Interviewer: The target is bacterial urease subunit gamma: MQLSPQEKDKLLIFTAALVAERRKARGVKLNYPEAVAYLSAAILEGARDGRTVADLMSYGTTLLTKDDVMEGVAEMVDEVQVEATFPDGTKLVTVHNPIQ

The starting minibinder is: DRERLARLSVVEQLARGLAYDAEDGDPSFFEDPDWREAKREVAEALGMSEEELRRILREAVEEARRRR

A model of the two together, with the target as the first chain:
């Protein structure tokens, strides 16, 4: 199967996010890539659901707390920047300091 | 390198953070029970084999690591 680079990137995000969701549900603290994937996937899904960029920027700060991630991860994730597909087109969503 | 990681795209952040310290072809990230289960579910949903999905994910990671 031939996939575009963008399709491969989203597949990586989705698969990693599924891992992160399962680990979080078990009470396992997330490492850096798991946190990034978890946040990114939530933004991508929210965009498909028709939420606005402004809403997602706020929403993205409510998904993980410092207790959900391993020590140091919150500081390592200064921002998450996702190119997301909305019903009316592709837009860039940037969430600053998402892990509070 | 935290500052550098913060300036990378999400996919680049993900690829670098997955810590592929072992050389190309390190299967440990695919041997993790959580990753194995996730790959099986994603592959099934997409109608592809797990081997094909594994190859695609590896390509995405390697390509992202080459980007700056």

Designer: All structures and outcomes here come from comparing computed models, with nothing measured.

Interviewer: Suppose the binder gets Gln13Lys, Asp32Glu and Trp35Ile. What happens to binding?

Designer: Predicted binding drops sharply. Originally, Gln13 hydrogen-bonds to target Tyr32, Asp32 forms a salt bridge with target Arg23, and Trp35 covers target Thr15, Ala16 and Val19. Isoleucine may be too small for that patch, but the variant cannot be placed reliably, so its contacts are unknown.

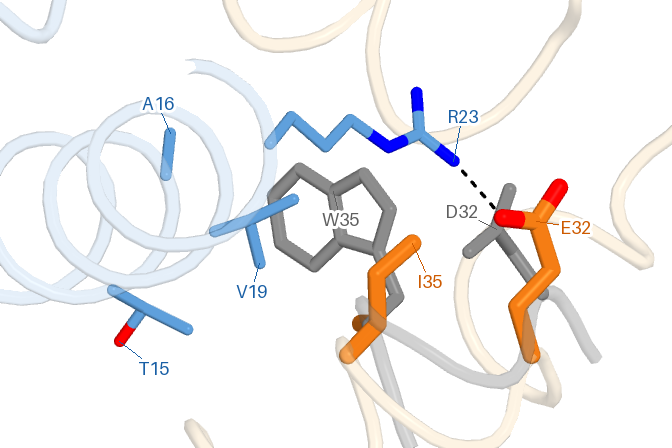
Trp35Ile and Asp32Glu near target Thr15, Ala16, Val19 and Arg23, with old side chains gray, new ones orange and target residues blue. The close-ups each come from a single predicted structure, whose polar contacts are dashed; the discussion ignores those that don't recur across predictions.

Interviewer: Tell me what Gln13Ile, Asp34Gln and Arg67Lys do to affinity.

Designer: They lower predicted affinity greatly. No dependable pose emerges. Isoleucine cannot make a side-chain hydrogen bond to target Tyr32, and glutamine lacks the charge that pairs Asp34 with target Arg23 and Arg26. Lysine keeps the charge Arg67 offers target Asp9.

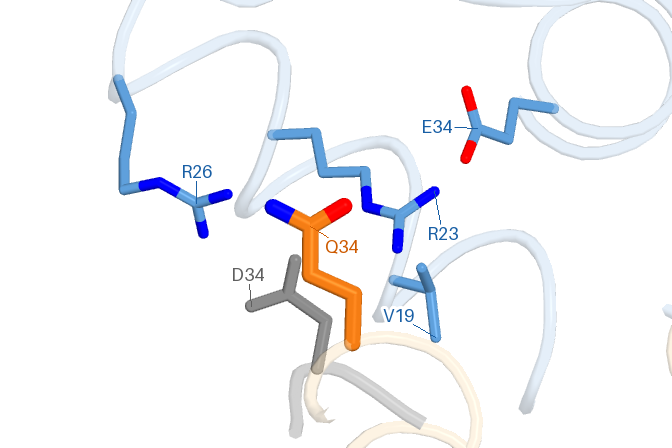
Asp34Gln, overlaid on the earlier pose, near target Arg23 and Arg26.

Interviewer: Rate Val10Leu with Ile56Trp.

Designer: Harmful, the prediction says. Leu10 keeps target Ile13 but trades target Val80 and Gln81 for Ser40. Trp56 adds target Gln2 and Leu11, while binder Met48 leaves target Met1. Larger side chains can reach new partners without improving the design.

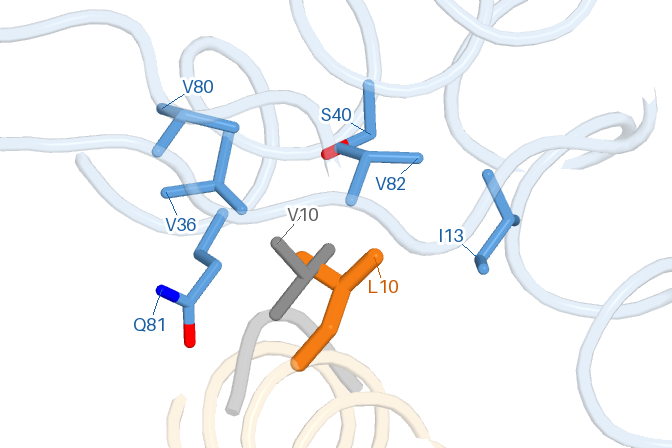
Val10Leu among target Ile13, Ser40, Val80 and Gln81.

Interviewer: Is the variant with Asp32Tyr and Val42Tyr tighter or looser than the start?

Designer: Much looser, as modelled. Its position on the target is uncertain. Tyrosine removes the acid facing target Arg23, and the other ring may crowd the spot where Val42 meets target Thr15.

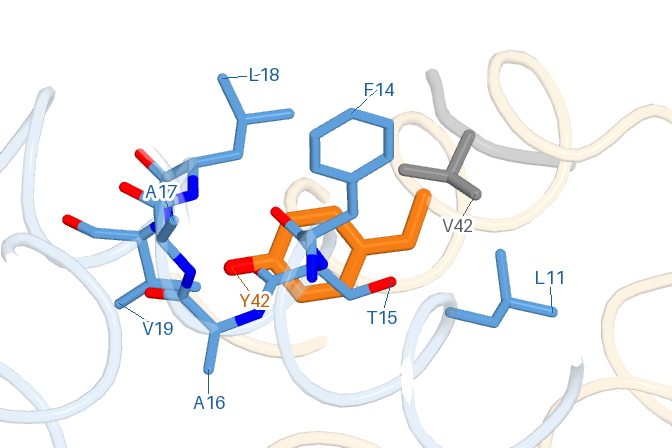
Val42Tyr, overlaid on the earlier pose, near target Leu11, Phe14, Thr15 and Leu18.

Interviewer: With Arg2Lys, Asp32Leu and Asp34Thr, does the binder hold on as well?

Designer: No, its predicted hold is far weaker, with no clear docking position. Arg2 only grazes target Met76, so I suspect the loss of the aspartates, which complement the positive patch of target Arg23 and Arg26.

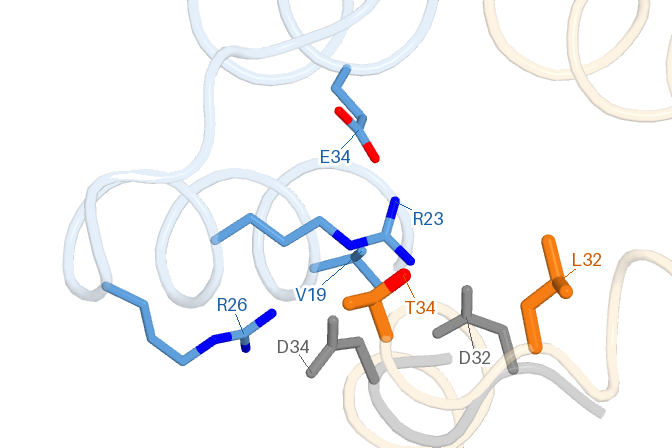
Asp34Thr and Asp32Leu, overlaid on the earlier pose, near target Arg23 and Arg26.

Interviewer: What happens with Ala38Val and Glu41Trp?

Designer: Predicted binding decreases. Both original residues rest against target Leu18, and Glu41 also pairs with target Arg22. Added bulk or lost charge could be responsible, but the new arrangement is too uncertain to tell.

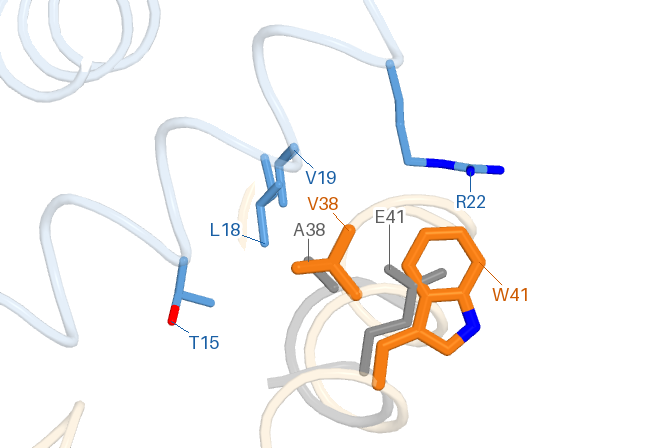
Ala38Val and Glu41Trp near target Leu18 and Arg22.

Interviewer: What do Leu18Val and Leu57Ala do to affinity?

Designer: They cut computed affinity severely. Binder Leu18 touches target Pro33, while Leu57 nestles among target Leu11, Leu12 and Thr15. Shortening both probably leaves gaps in the hydrophobic packing, though there is no trustworthy pose to confirm it.

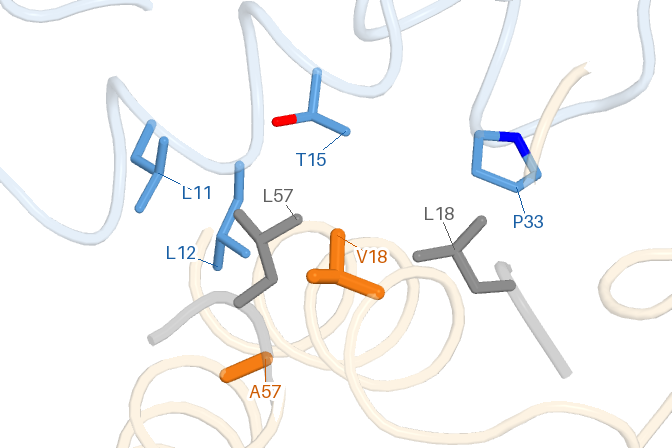
Leu57Ala and Leu18Val with target Leu11, Leu12, Thr15 and Pro33.

Interviewer: How would you rate Leu14Val, Val42Gln and Leu46Glu?

Designer: Beneficial in the prediction, making this the best design so far. Val14 keeps target Ile13 but exchanges target Leu12, Ala16 and Pro33 for Val36 and Ala37. Gln42 shifts from target Thr15 to Leu11, which Glu46 still touches, presumably through its carbon stem. The smaller valine may seat its helix better, but no swap is isolated. All three carry forward.

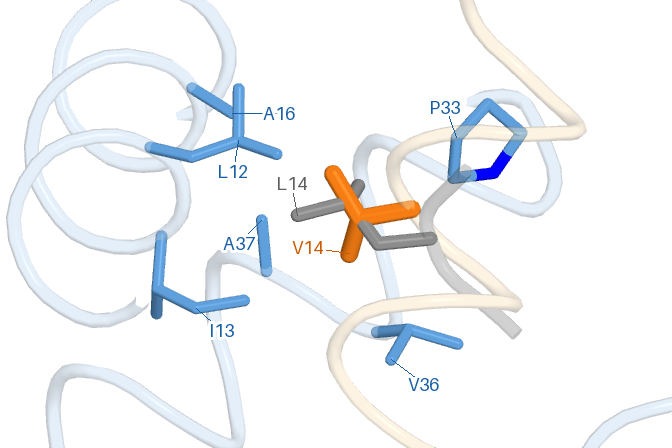
Leu14Val among target Leu12, Ile13, Ala16, Pro33, Val36 and Ala37.

Interviewer: Relative to that design, is Val11Leu with Leu53Lys tighter or looser?

Designer: Far looser by prediction, and it finds no convincing placement. Val11 lies against target Asp9, and Leu53 against target Leu11. Lysine may bring a charge into a greasy contact, and the longer Leu11 of the binder may fit poorly.

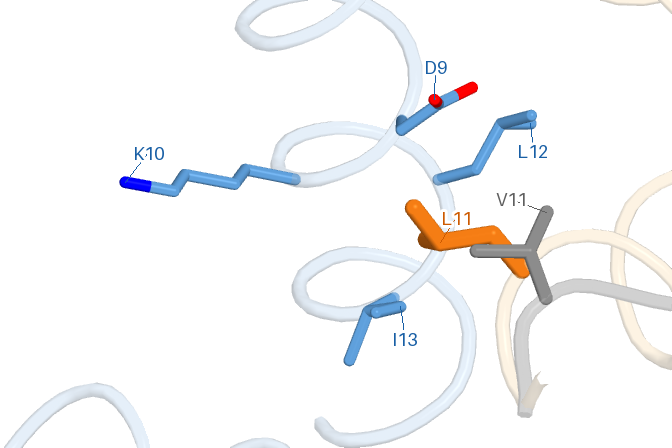
Val11Leu near target Asp9, Leu12 and Ile13.

Interviewer: Does it hold on as well with Glu3Asp, Trp35Phe and Lys39Gly?

Designer: No, less well in the model. Phe35 retains target Thr15 and Val19 but misses Ala16, and binder Ile56 loses target Leu11. Positions 3 and 39 contribute little direct contact, although glycine could destabilize its helix.

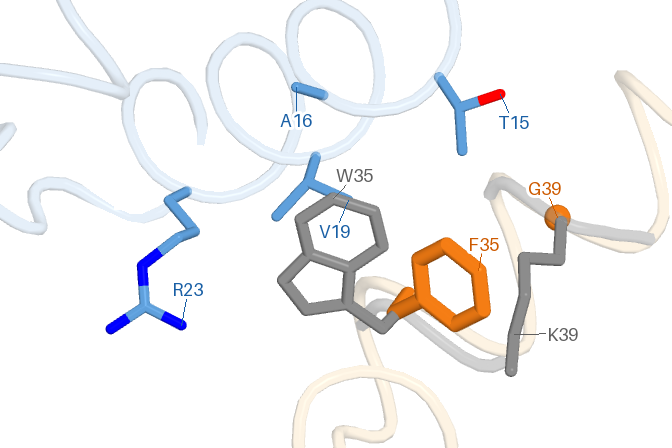
Trp35Phe and Lys39Gly near target Thr15, Ala16 and Val19.

Interviewer: Suppose Ala15Val and Asp34Gln go in. What happens?

Designer: Expected binding falls steeply. Binder position 15 only brushes target Leu12 either way. Gln34 hydrogen-bonds to target Arg23, but the salt bridges to target Arg23 and Arg26 disappear. That suggests a neutral polar group is a poor substitute for the acid.

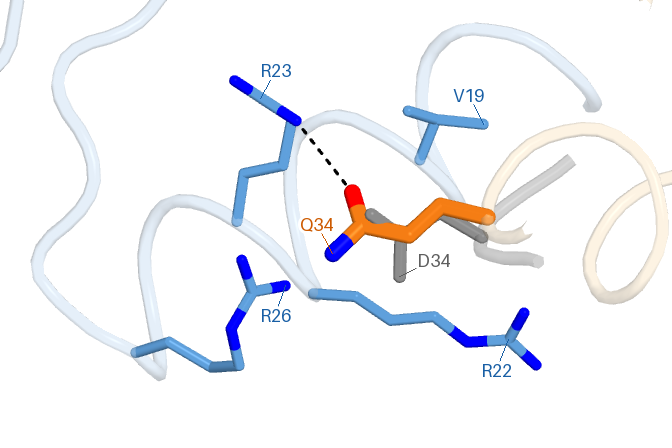
Asp34Gln beside target Arg22, Arg23 and Arg26.

Interviewer: Tell me what Arg2Tyr and Ala60Val do to affinity.

Designer: They raise predicted affinity, and both join the best design so far. Tyr2 settles against target Met76, where arginine had no lasting contact. Val60 keeps target Leu12 and adds target Lys8 and Asp9. Either gain in packing could explain the result.

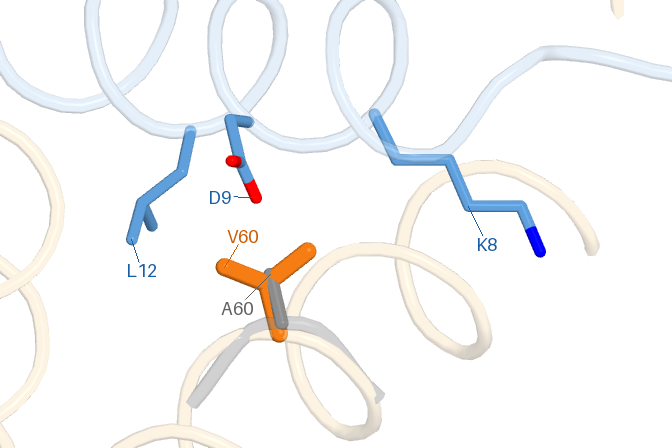
Ala60Val beside target Lys8, Asp9 and Leu12.

Interviewer: Rate Asp21Glu, Trp35Leu and Arg68Gln.

Designer: Very harmful, as computed. Leu35 keeps only target Val19, and Glu21 touches target Asn31 without aspartate's hydrogen bond. Binder Asp34 also loses its salt bridge to target Arg23. Binder Phe29 picks up target Ala16 and Val19, apparently without compensating. Position 68 stays uninvolved.

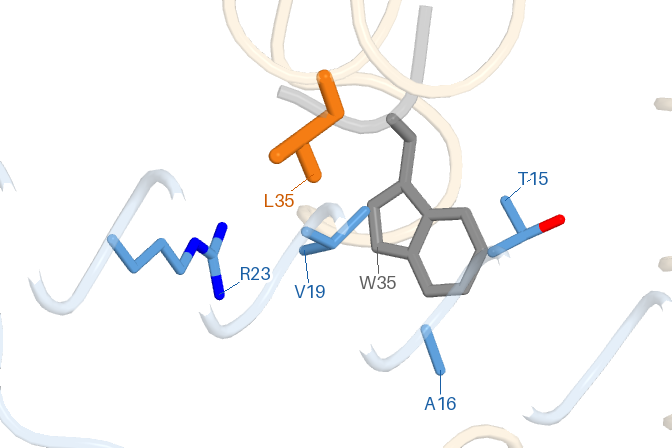
Trp35Leu near target Thr15, Ala16, Val19 and Arg23.

Interviewer: Is the variant with Leu18Phe, Phe30Leu and Ala45Arg tighter or looser?

Designer: Tighter in the model, so it becomes the best design so far. Phe18 keeps target Pro33 and extends to target Ala16 and Glu34, while binder Trp35 gains target Leu12. Leu30 has no stable partner and Arg45 just skims target Leu18, so the new ring is the likeliest contributor, though it is not tested alone.

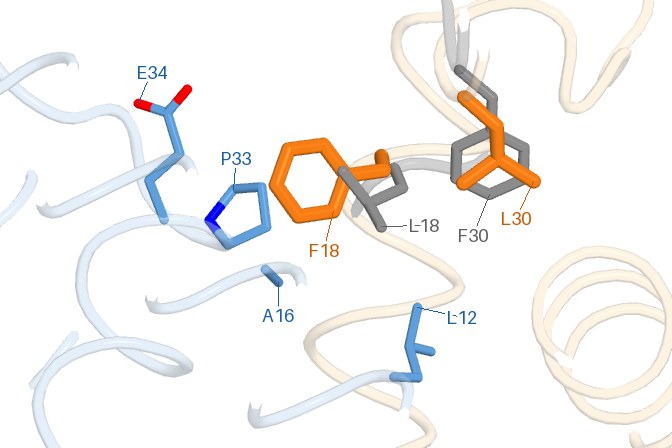
Leu18Phe and Phe30Leu with target Leu12, Ala16, Pro33 and Glu34.

Interviewer: Does it hold on as well with Phe18Leu, Asp32Ser and Arg40Ile?

Designer: No, the predicted hold weakens. Binder Leu18 retreats to target Pro33 alone, and Ser32 gives up the salt bridge with target Arg23. Position 40 makes no regular contact in either form. Both the ring and the acid may matter.

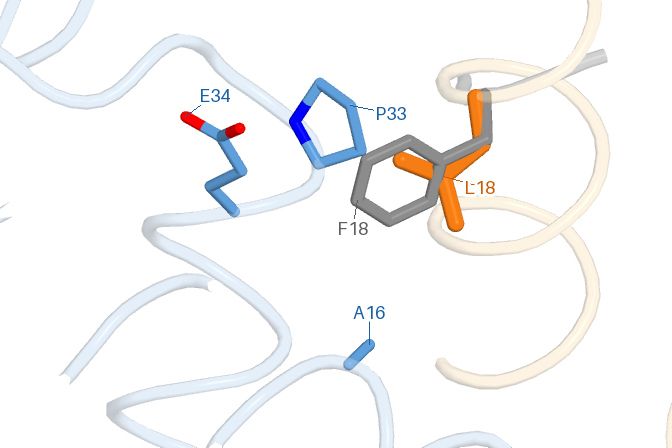
Phe18Leu near target Ala16, Pro33 and Glu34.

Interviewer: What happens with Phe18Arg, Glu52Val and Ile56Phe?

Designer: Modelled binding decreases. Arg18 loses the ring's contacts, and binder Val14 loses target Val36. Phe56 adds target Leu3, while position 52 remains disengaged. A flexible, charged side chain seems ill suited to the surface around target Ala16 and Pro33.

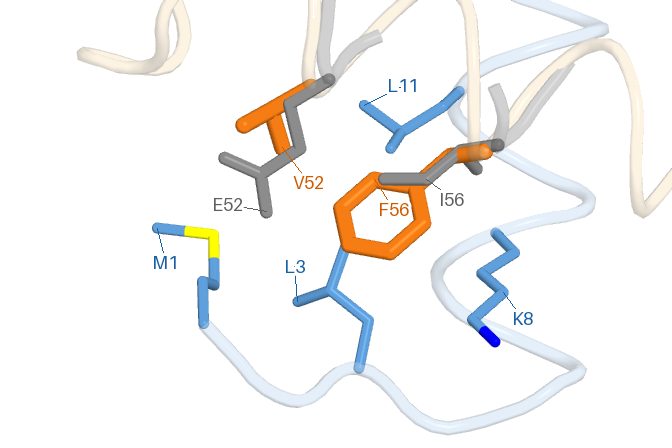
Ile56Phe and Glu52Val with target Leu3, Lys8 and Leu11.

Interviewer: What do Arg4Ala and Ser9Pro do to affinity?

Designer: They leave predicted affinity about the same. Neither position consistently meets the target, before or after, which fits that result. The swaps are not kept.

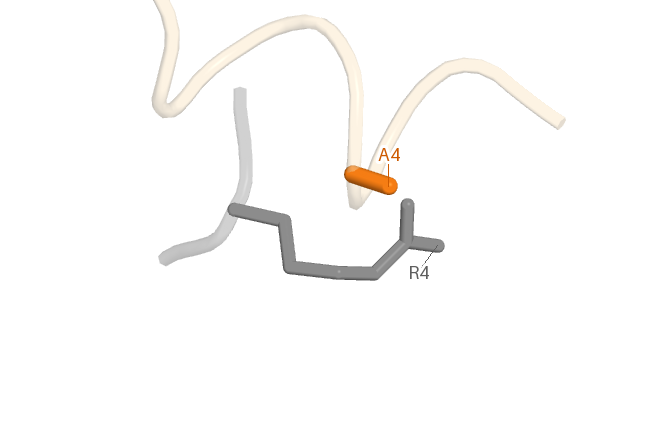
Arg4Ala, with no target residue near enough to draw.

Interviewer: Rate Gln42Val, Glu52Trp and Ile56Arg.

Designer: Harmful, according to the model. Val42 meets target Thr15 in place of glutamine's glancing contacts. Arg56 pairs with target Asp9, leaving target Lys8 and Leu11 to the newly engaged Trp52. Meanwhile binder Ala38 loses target Val19, and binder Glu46 loses target Leu11. These mixed changes give no clear explanation.

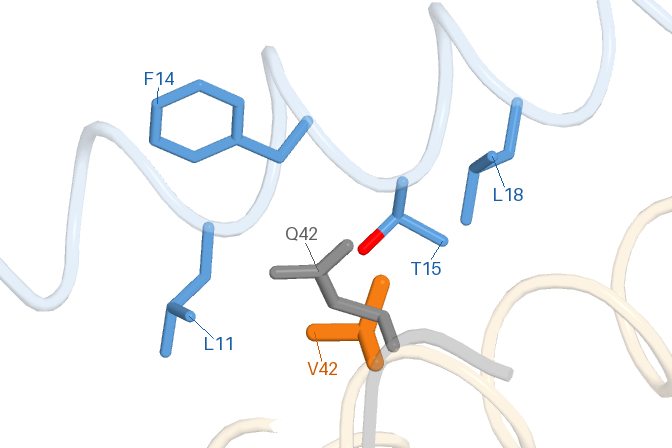
Gln42Val near target Leu11, Phe14, Thr15 and Leu18.

Interviewer: With Ala15Glu, Glu46Asp and Leu53Ile, is it tighter or looser than the best design so far?

Designer: Looser, by prediction. Glu15 presses closer to target Leu12 but brings its negative charge near target Asp9, probably causing repulsion. The shorter Asp46 hardly reaches target Leu11, while Ile53 preserves leucine's contact there.

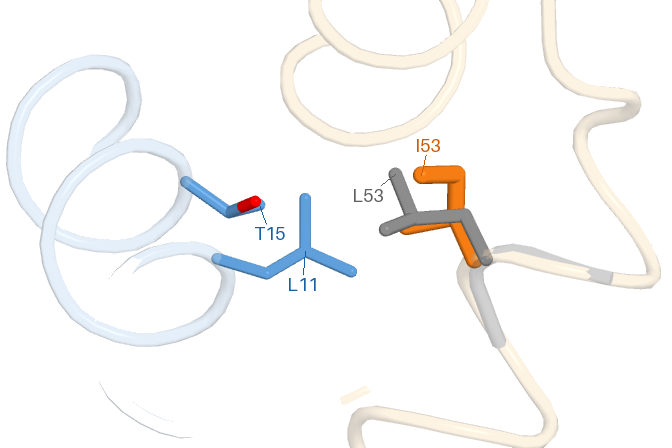
Leu53Ile beside target Leu11 and Thr15.

Interviewer: Which design comes out best overall?

Designer: The one carrying Arg2Tyr, Leu14Val, Leu18Phe, Phe30Leu, Val42Gln, Ala45Arg, Leu46Glu and Ala60Val. It is predicted to bind far better than the start, with a confidently modelled interface.

Its sequence is: DYERLARLSVVEQVARGFAYDAEDGDPSFLEDPDWREAKREQAEREGMSEEELRRILREVVEEARRRR

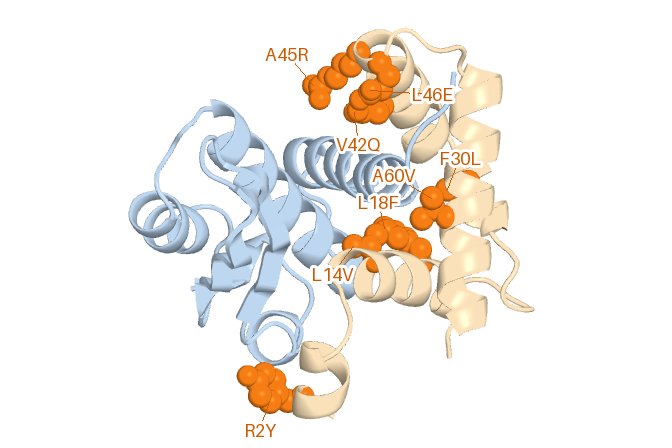
The final complex, with the target pale blue, the binder pale orange and side chains changed from the start as orange spheres.

Interviewer: What does this target want from a binder?

Designer: The predictions favor fitted hydrophobic packing bordered by acids, though swaps came in groups, so individual roles are inferred. Binder Trp35 spans target Leu12, Thr15, Ala16 and Val19, and Phe18 covers target Ala16 and Pro33. Binder Leu53, Ile56, Leu57, Val60 and Val61 supply aliphatic side chains around target Leu11 and Leu12, while compact valines suit binder positions 10 and 14.

They also favor binder Asp32, Asp34 and Glu41 facing the patch of target Arg22, Arg23 and Arg26, with Gln13 hydrogen-bonding to target Tyr32. They disfavor neutralizing those acids, shrinking Trp35 or Leu57, putting positive charges at binder positions 18, 53 or 56, and placing an acid beside target Asp9.